The target is the bacterial divalent-cation tolerance protein CutA: MEQAALVYTTWPSVVEAEAAGLALIEATLAACVNILPGMRSIYRWEGVVERAQETVMIVKTNTTRSDAVVAAVRARHPYKTPAIVVVPVTGGEPAYLAWIITETAE

The starting binder is an antibody Fv: VH: EVQLLESGGGLVQPGGSLRLSCAASGFNFLSFDQMWVRQAPGKGLEWVSGIIPNIDSTVYADSVKGRFTISRDNSKNTLYLQMNSLRAEDTAVYYCAYTTLHTHDMDGKAIWGQGTMVTVSS VL: DIQMTQSPSTLSASVGDRVTITCRASQSIFDFLAWYQQKPGKAPKLLIYKARRLQSGVPSRFSGSGSGTEFTLTISSLQPDDFATYYCQQFDDGFTFGQGTKVEIK

The site spans the target's Pro12 to Glu16, the loop at Pro37 and Gly38, strand residues from Arg40 to Thr55, and a loop around Tyr79. Antibody residues are numbered sequentially along each chain and labelled heavy-chain or light-chain; unlabelled residues belong to the target. All structures and outcomes here come from computation, not from measurements of binding. Each mutant is built on and compared with the reference, the best design so far.

The first mutant has glutamate in place of heavy-chain Asp105 and glutamine in place of light-chain Arg52. It is predicted to perform on par with the reference, which stays. The glutamate still rests on Tyr79 without the close like-charge approach to Glu54, and the glutamine adds a hydrogen bond to Glu50. Light-chain Lys50, however, loses its bond to Tyr43, so gains and losses may cancel.

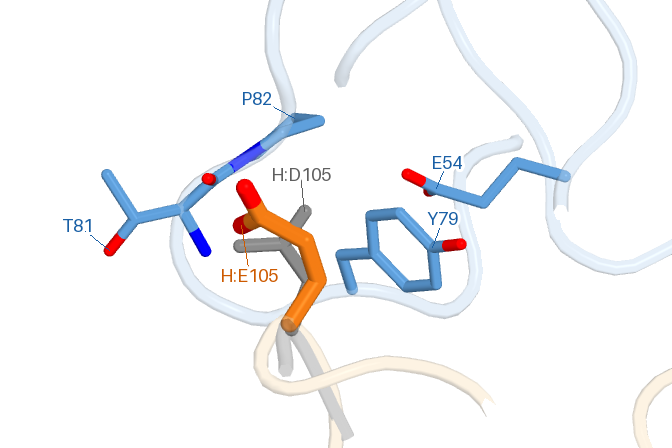
Glutamate in place of heavy-chain Asp105 near Glu54 and Tyr79, with the old side chain gray, the new one orange and target residues blue. Each close-up shows one of several predicted models, with close polar atoms joined by dashes; the discussion ignores those that don't recur across predictions.

With serine in place of heavy-chain Ile55 and arginine in place of heavy-chain His102, the predicted interaction is favored, and this mutant becomes the reference. The serine gives up packing against Pro37, while the arginine keeps the histidine's hydrogen bonds and packing with Gln53. Elsewhere, heavy-chain His104 reaches Trp45 and light-chain Arg52 forms a salt bridge with Glu50. These additions may explain the gain, but neither mutation can be credited alone.

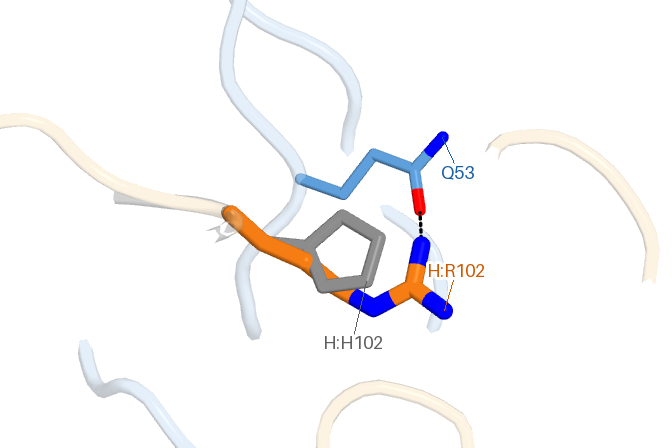
Arginine in place of heavy-chain His102, beside Gln53.

Phenylalanine in place of light-chain Asp31 looks like a large step backward in the prediction. The ring lies against Val48 and Glu50 but cannot reproduce the aspartate's hydrogen bond to the Arg51 backbone, and the newly gained Trp45 contact and salt bridge disappear. An exposed strand backbone presumably needs a polar partner here.

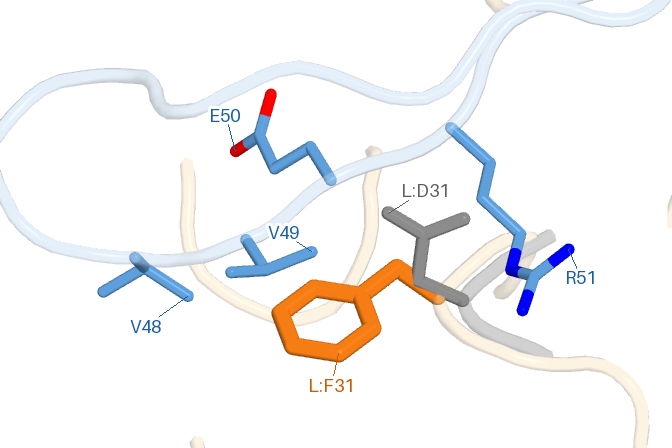
Phenylalanine in place of light-chain Asp31, near Val48, Glu50 and Arg51.

For the binder carrying isoleucine in place of heavy-chain Leu30, glutamate in place of light-chain Asp31 and leucine in place of light-chain Phe32, predicted association is strongly disfavored. The isoleucine still covers Val15 and Glu16, and the glutamate keeps the Arg51 bond, though it presses against the like-charged Glu50. The leucine only grazes Arg51, where the flat ring spanned Arg51, Ala52 and Gln53. That lost cover is a plausible contributor.

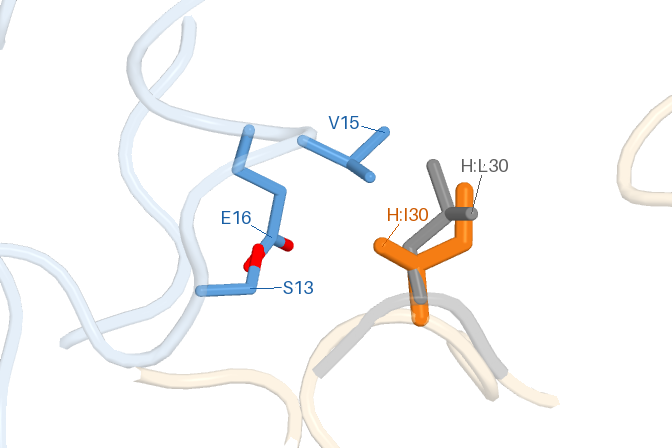
Isoleucine in place of heavy-chain Leu30, near Val15 and Glu16.

A mutant with arginine in place of heavy-chain Asn54, glutamine in place of heavy-chain Arg102 and threonine in place of light-chain Phe32 is predicted to perform worse than the reference. The new arginine adds hydrogen bonds to Gln53, but the glutamine loses its predecessor's bonds to that residue, and the small threonine hardly reaches the strand. The added bonds apparently cannot make up for these losses.

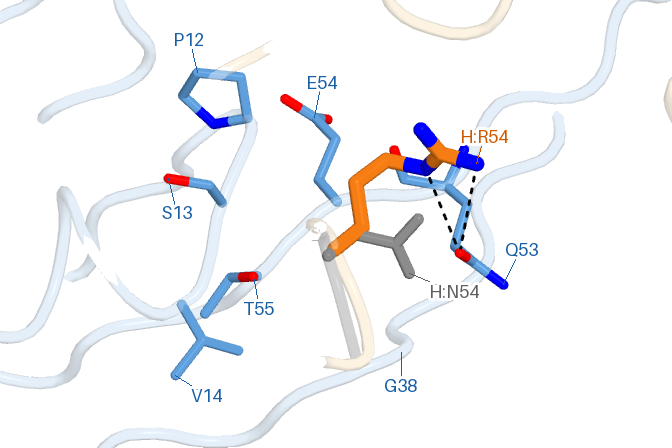
Arginine in place of heavy-chain Asn54, among Pro12, Gly38, Gln53 and Thr55.

With serine in place of heavy-chain Asn54 alone, the modelled interaction is essentially unaffected, and the reference stays. Packing on Gln53 is lost, as is the bond from light-chain Asp92 to Gln53, but the hydrogen bonds to Gly38 and Thr55 survive. They use the binder's backbone, which probably makes the amide side chain dispensable.

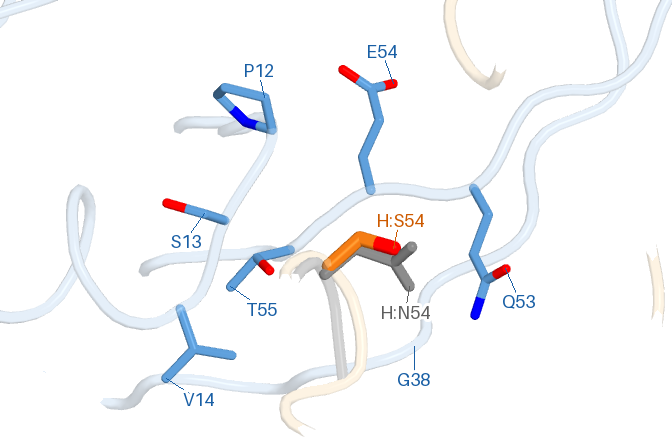
Serine in place of heavy-chain Asn54, near Gly38, Glu54 and Thr55.

The same serine, combined with phenylalanine in place of heavy-chain Arg102 and tyrosine in place of light-chain Phe91, looks like a computed step backward. The phenylalanine keeps the backbone pairing with Gln53 and meets Pro12, but its side chain cannot hydrogen-bond. The tyrosine only brushes Gln53, and light-chain Asp31 loses its Arg51 bond. Since the serine alone is neutral, suspicion falls on the aromatic mutations.

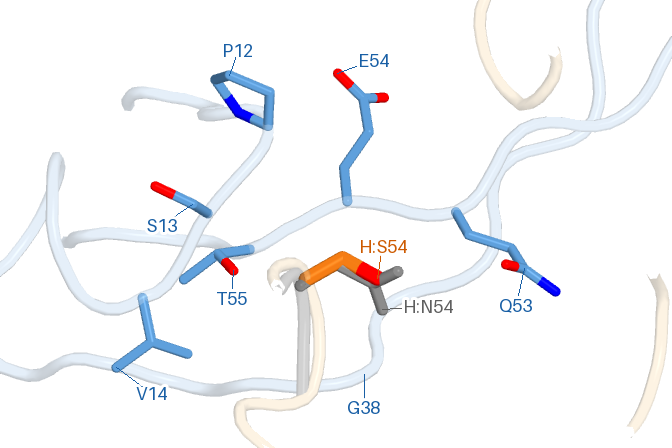
Serine in place of heavy-chain Asn54 in this combination, near Pro12, Gly38 and Thr55.

For the binder carrying heavy-chain tyrosine in place of Phe32, serine in place of Asn54 and leucine in place of Met106, predicted association is favored, and all three are carried forward. The serine pairs its backbone with Pro12 as well as Gly38. The leucine, hydrophobic like methionine but less flexible, sits against the same rings of Pro12 and Tyr79, while the tyrosine makes no lasting target contact. The contacts do not single out a cause.

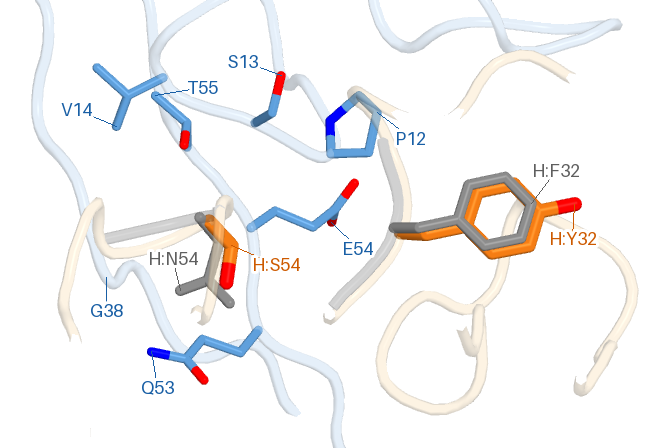
Serine in place of heavy-chain Asn54 and tyrosine in place of heavy-chain Phe32, with Pro12, Gly38 and Thr55.

Serine in place of heavy-chain Thr99 is predicted to perform on par with the reference and is not kept. Neither residue steadily touches the target, so the missing methyl group seems to matter little.

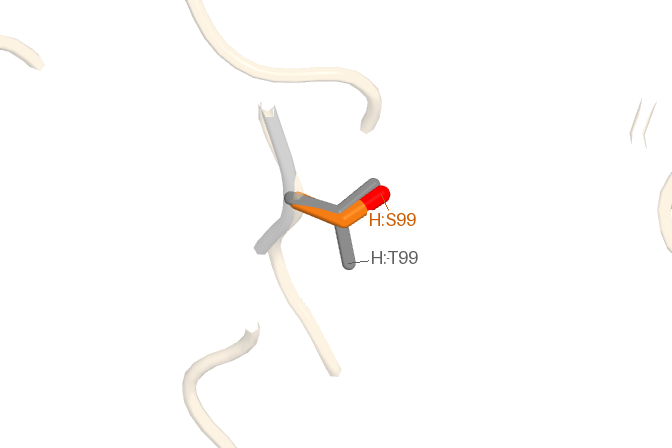
Serine in place of heavy-chain Thr99, with no target residue near enough to draw.

With isoleucine in place of light-chain Phe30 and lysine in place of light-chain Arg52, the interaction is expected to be disfavored. The isoleucine still meets Arg51, though it offers no flat face to the arginine, and the lysine largely withdraws from Val48. Thinner packing at either position could be responsible.

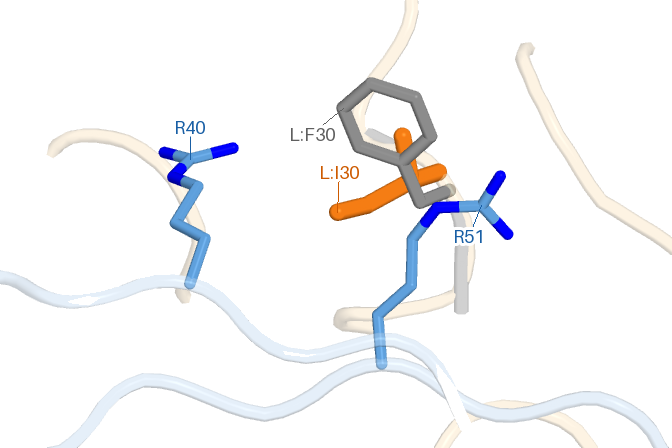
Isoleucine in place of light-chain Phe30, near Arg40 and Arg51.

The mutant with phenylalanine in place of heavy-chain Ser54 and serine in place of heavy-chain Thr103 also looks like a step backward in the model. The ring adds packing on Gly38 and keeps the bonds to Gly38 and Thr55, but the backbone bond to Pro12 goes. The new serine touches Tyr79 instead of Pro12. A looser hold on Pro12 is one possible reason.

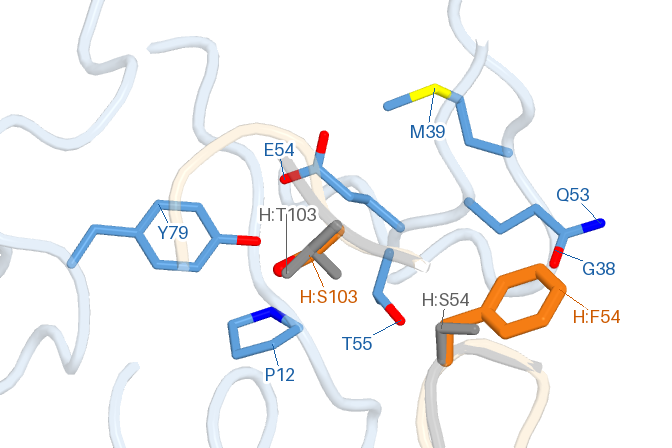
Phenylalanine in place of heavy-chain Ser54 and serine in place of heavy-chain Thr103, near Pro12, Gly38 and Tyr79.

For the binder carrying leucine in place of light-chain Phe32 and serine in place of light-chain Asp92, predicted association is disfavored. Leucine again fails to cover Arg51 and Ala52, and the uncharged serine forfeits the salt bridge with Arg40. Both losses probably count, although their shares cannot be separated.

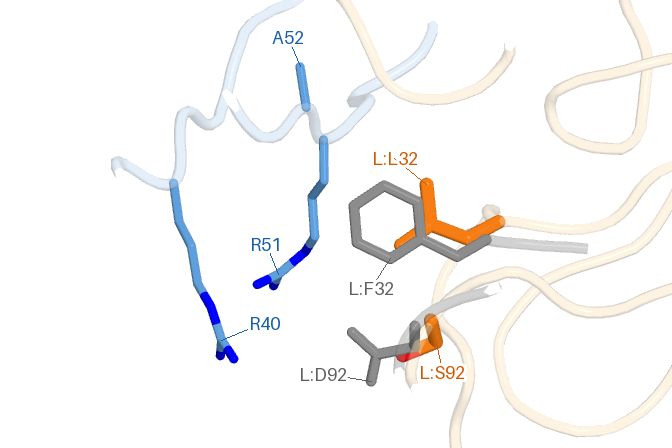
Leucine in place of light-chain Phe32 and serine in place of light-chain Asp92, near Arg40, Arg51 and Ala52.

Valine in place of heavy-chain Pro53 is predicted to perform better than the reference and takes over that role. Like proline, it packs against Ser13 and pairs its backbone with Val14. In addition, the backbone of heavy-chain Leu30 now bonds to Ser13, and light-chain Asp92 regains its bond to Gln53. Releasing proline's ring constraint while keeping a compact nonpolar group may let the loops settle more closely.

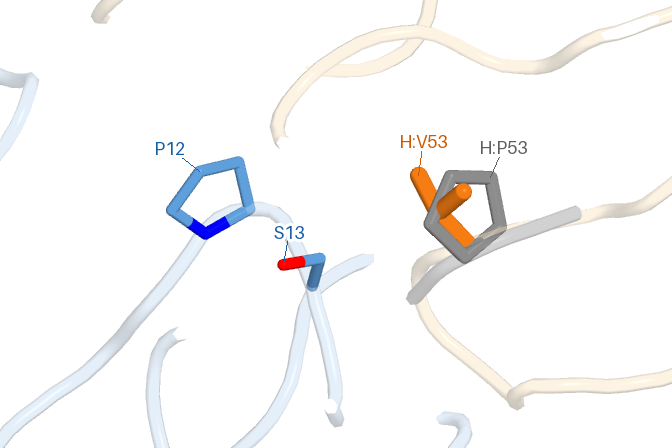
Valine in place of heavy-chain Pro53, beside Pro12 and Ser13.

With glutamate in place of heavy-chain Asp56 and tyrosine in place of light-chain Asp31, the computed interaction is disfavored. The glutamate keeps the Val14 contact. The tyrosine trades the Arg51 backbone bond for packing on Val48, and although nearby light-chain arginines gain contacts with Trp45, the trade appears as unhelpful as it is with phenylalanine.

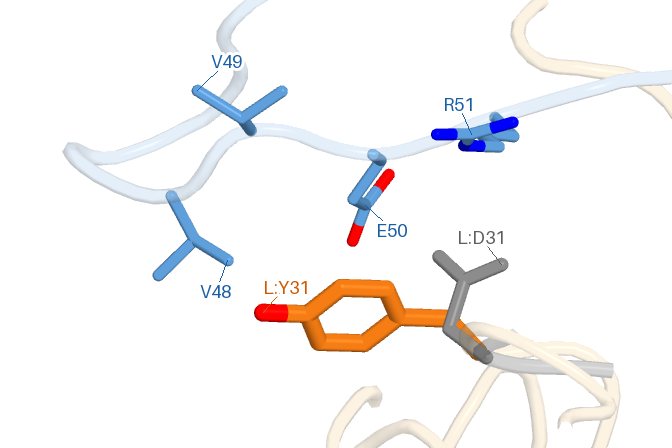
Tyrosine in place of light-chain Asp31, near Val48 and Arg51.

Glutamine in place of heavy-chain Val53 looks like a predicted step backward. The contacts with Ser13 and Val14 are unchanged and so do not explain it. A longer, polar side chain may simply fit this spot less well.

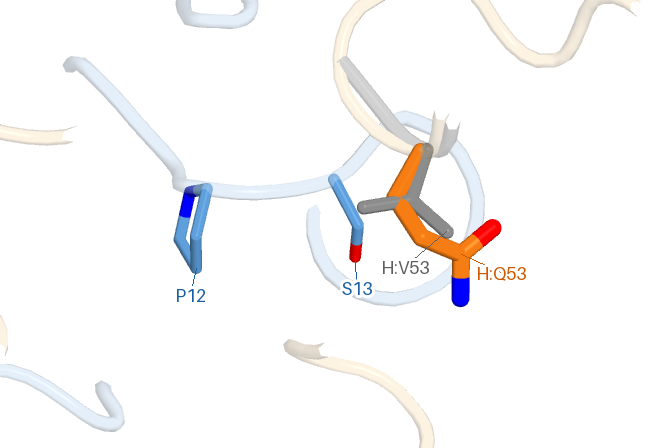
Glutamine in place of heavy-chain Val53, beside Pro12 and Ser13.

For the binder carrying glutamine in place of heavy-chain Ser31, glutamate in place of light-chain Asp31 and tyrosine in place of light-chain Lys50, predicted association is strongly disfavored. Each position loses a hydrogen bond: to Glu16, the Arg51 backbone and Tyr43, respectively. The tyrosine does retain a bond to the Arg51 backbone, but the larger side chains seem poorly matched to these polar partners.

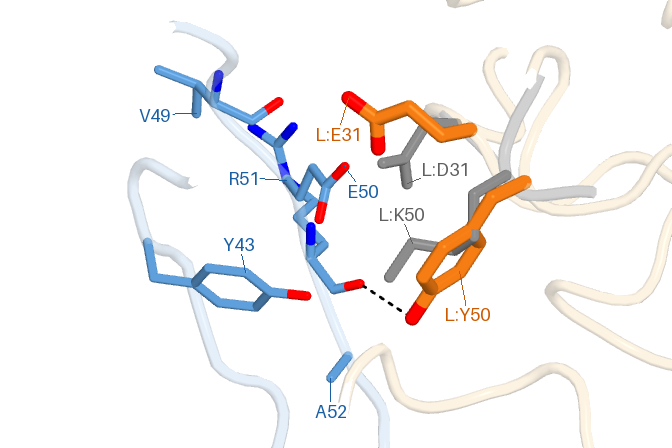
Tyrosine in place of light-chain Lys50 and glutamate in place of light-chain Asp31, near Tyr43, Glu50 and Arg51.

A mutant with aspartate in place of heavy-chain Ser31, tyrosine in place of heavy-chain Val53 and leucine in place of light-chain Phe30 is predicted to perform far worse than the reference. No reliable binding arrangement emerges, so its contacts cannot be read. Repulsion between the aspartate and Glu16, or crowding by the tyrosine at Ser13, is conjecture.

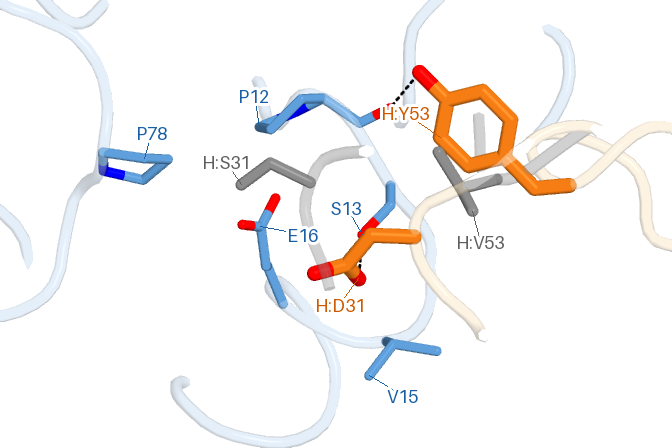
Tyrosine in place of heavy-chain Val53 and aspartate in place of heavy-chain Ser31, near Pro12, Ser13 and Glu16.

The best design overall keeps the original light chain and carries heavy-chain Tyr32, Val53, Ser54, Ser55, Arg102 and Leu106. It is predicted to be far better than the start, with a confidently modelled interface.

Its sequence is: VH: EVQLLESGGGLVQPGGSLRLSCAASGFNFLSYDQMWVRQAPGKGLEWVSGIIVSSDSTVYADSVKGRFTISRDNSKNTLYLQMNSLRAEDTAVYYCAYTTLRTHDLDGKAIWGQGTMVTVSS VL: DIQMTQSPSTLSASVGDRVTITCRASQSIFDFLAWYQQKPGKAPKLLIYKARRLQSGVPSRFSGSGSGTEFTLTISSLQPDDFATYYCQQFDDGFTFGQGTKVEIK

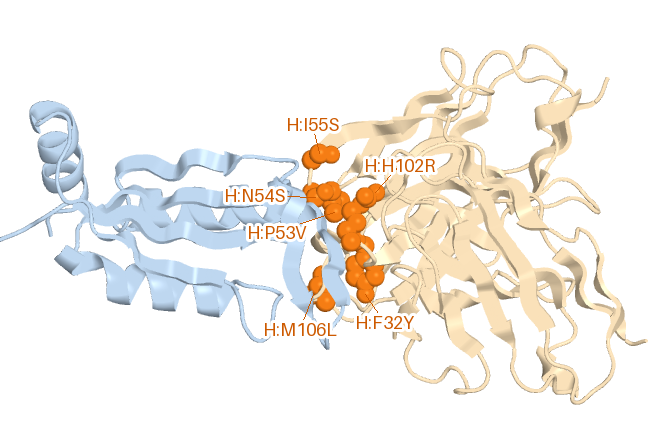
The final complex, with the target pale blue, the binder pale orange and side chains that differ from the start as orange spheres.

Against CutA, the predictions favor a binder that satisfies the target's exposed backbone. On the heavy-chain side, this means a compact valine at 53 pairing with Val14, and serine or asparagine at 54 bonding to Gly38 and Thr55. The favored design also offers Glu16 small neutral donors, heavy-chain Asn28 and Ser31, holds Gln53 with heavy-chain Arg102, and sets hydrophobic heavy-chain Leu106 against Pro12 and Tyr79.

On the light-chain side, the predictions favor the short Asp31 and Lys50 at the Arg51 backbone, aromatic rings at 30 and 32 over Arg51, and complementary charges, with light-chain Asp92 at Arg40 and light-chain Arg52 and Arg53 at Glu50. They argue against exchanging the light-chain Asp31 hydrogen bond for aromatic bulk, shrinking light-chain Phe32, or putting a long polar residue at heavy-chain 53. Many of these preferences come from combined mutations; those at light-chain 31 and heavy-chain 53 have the most direct support.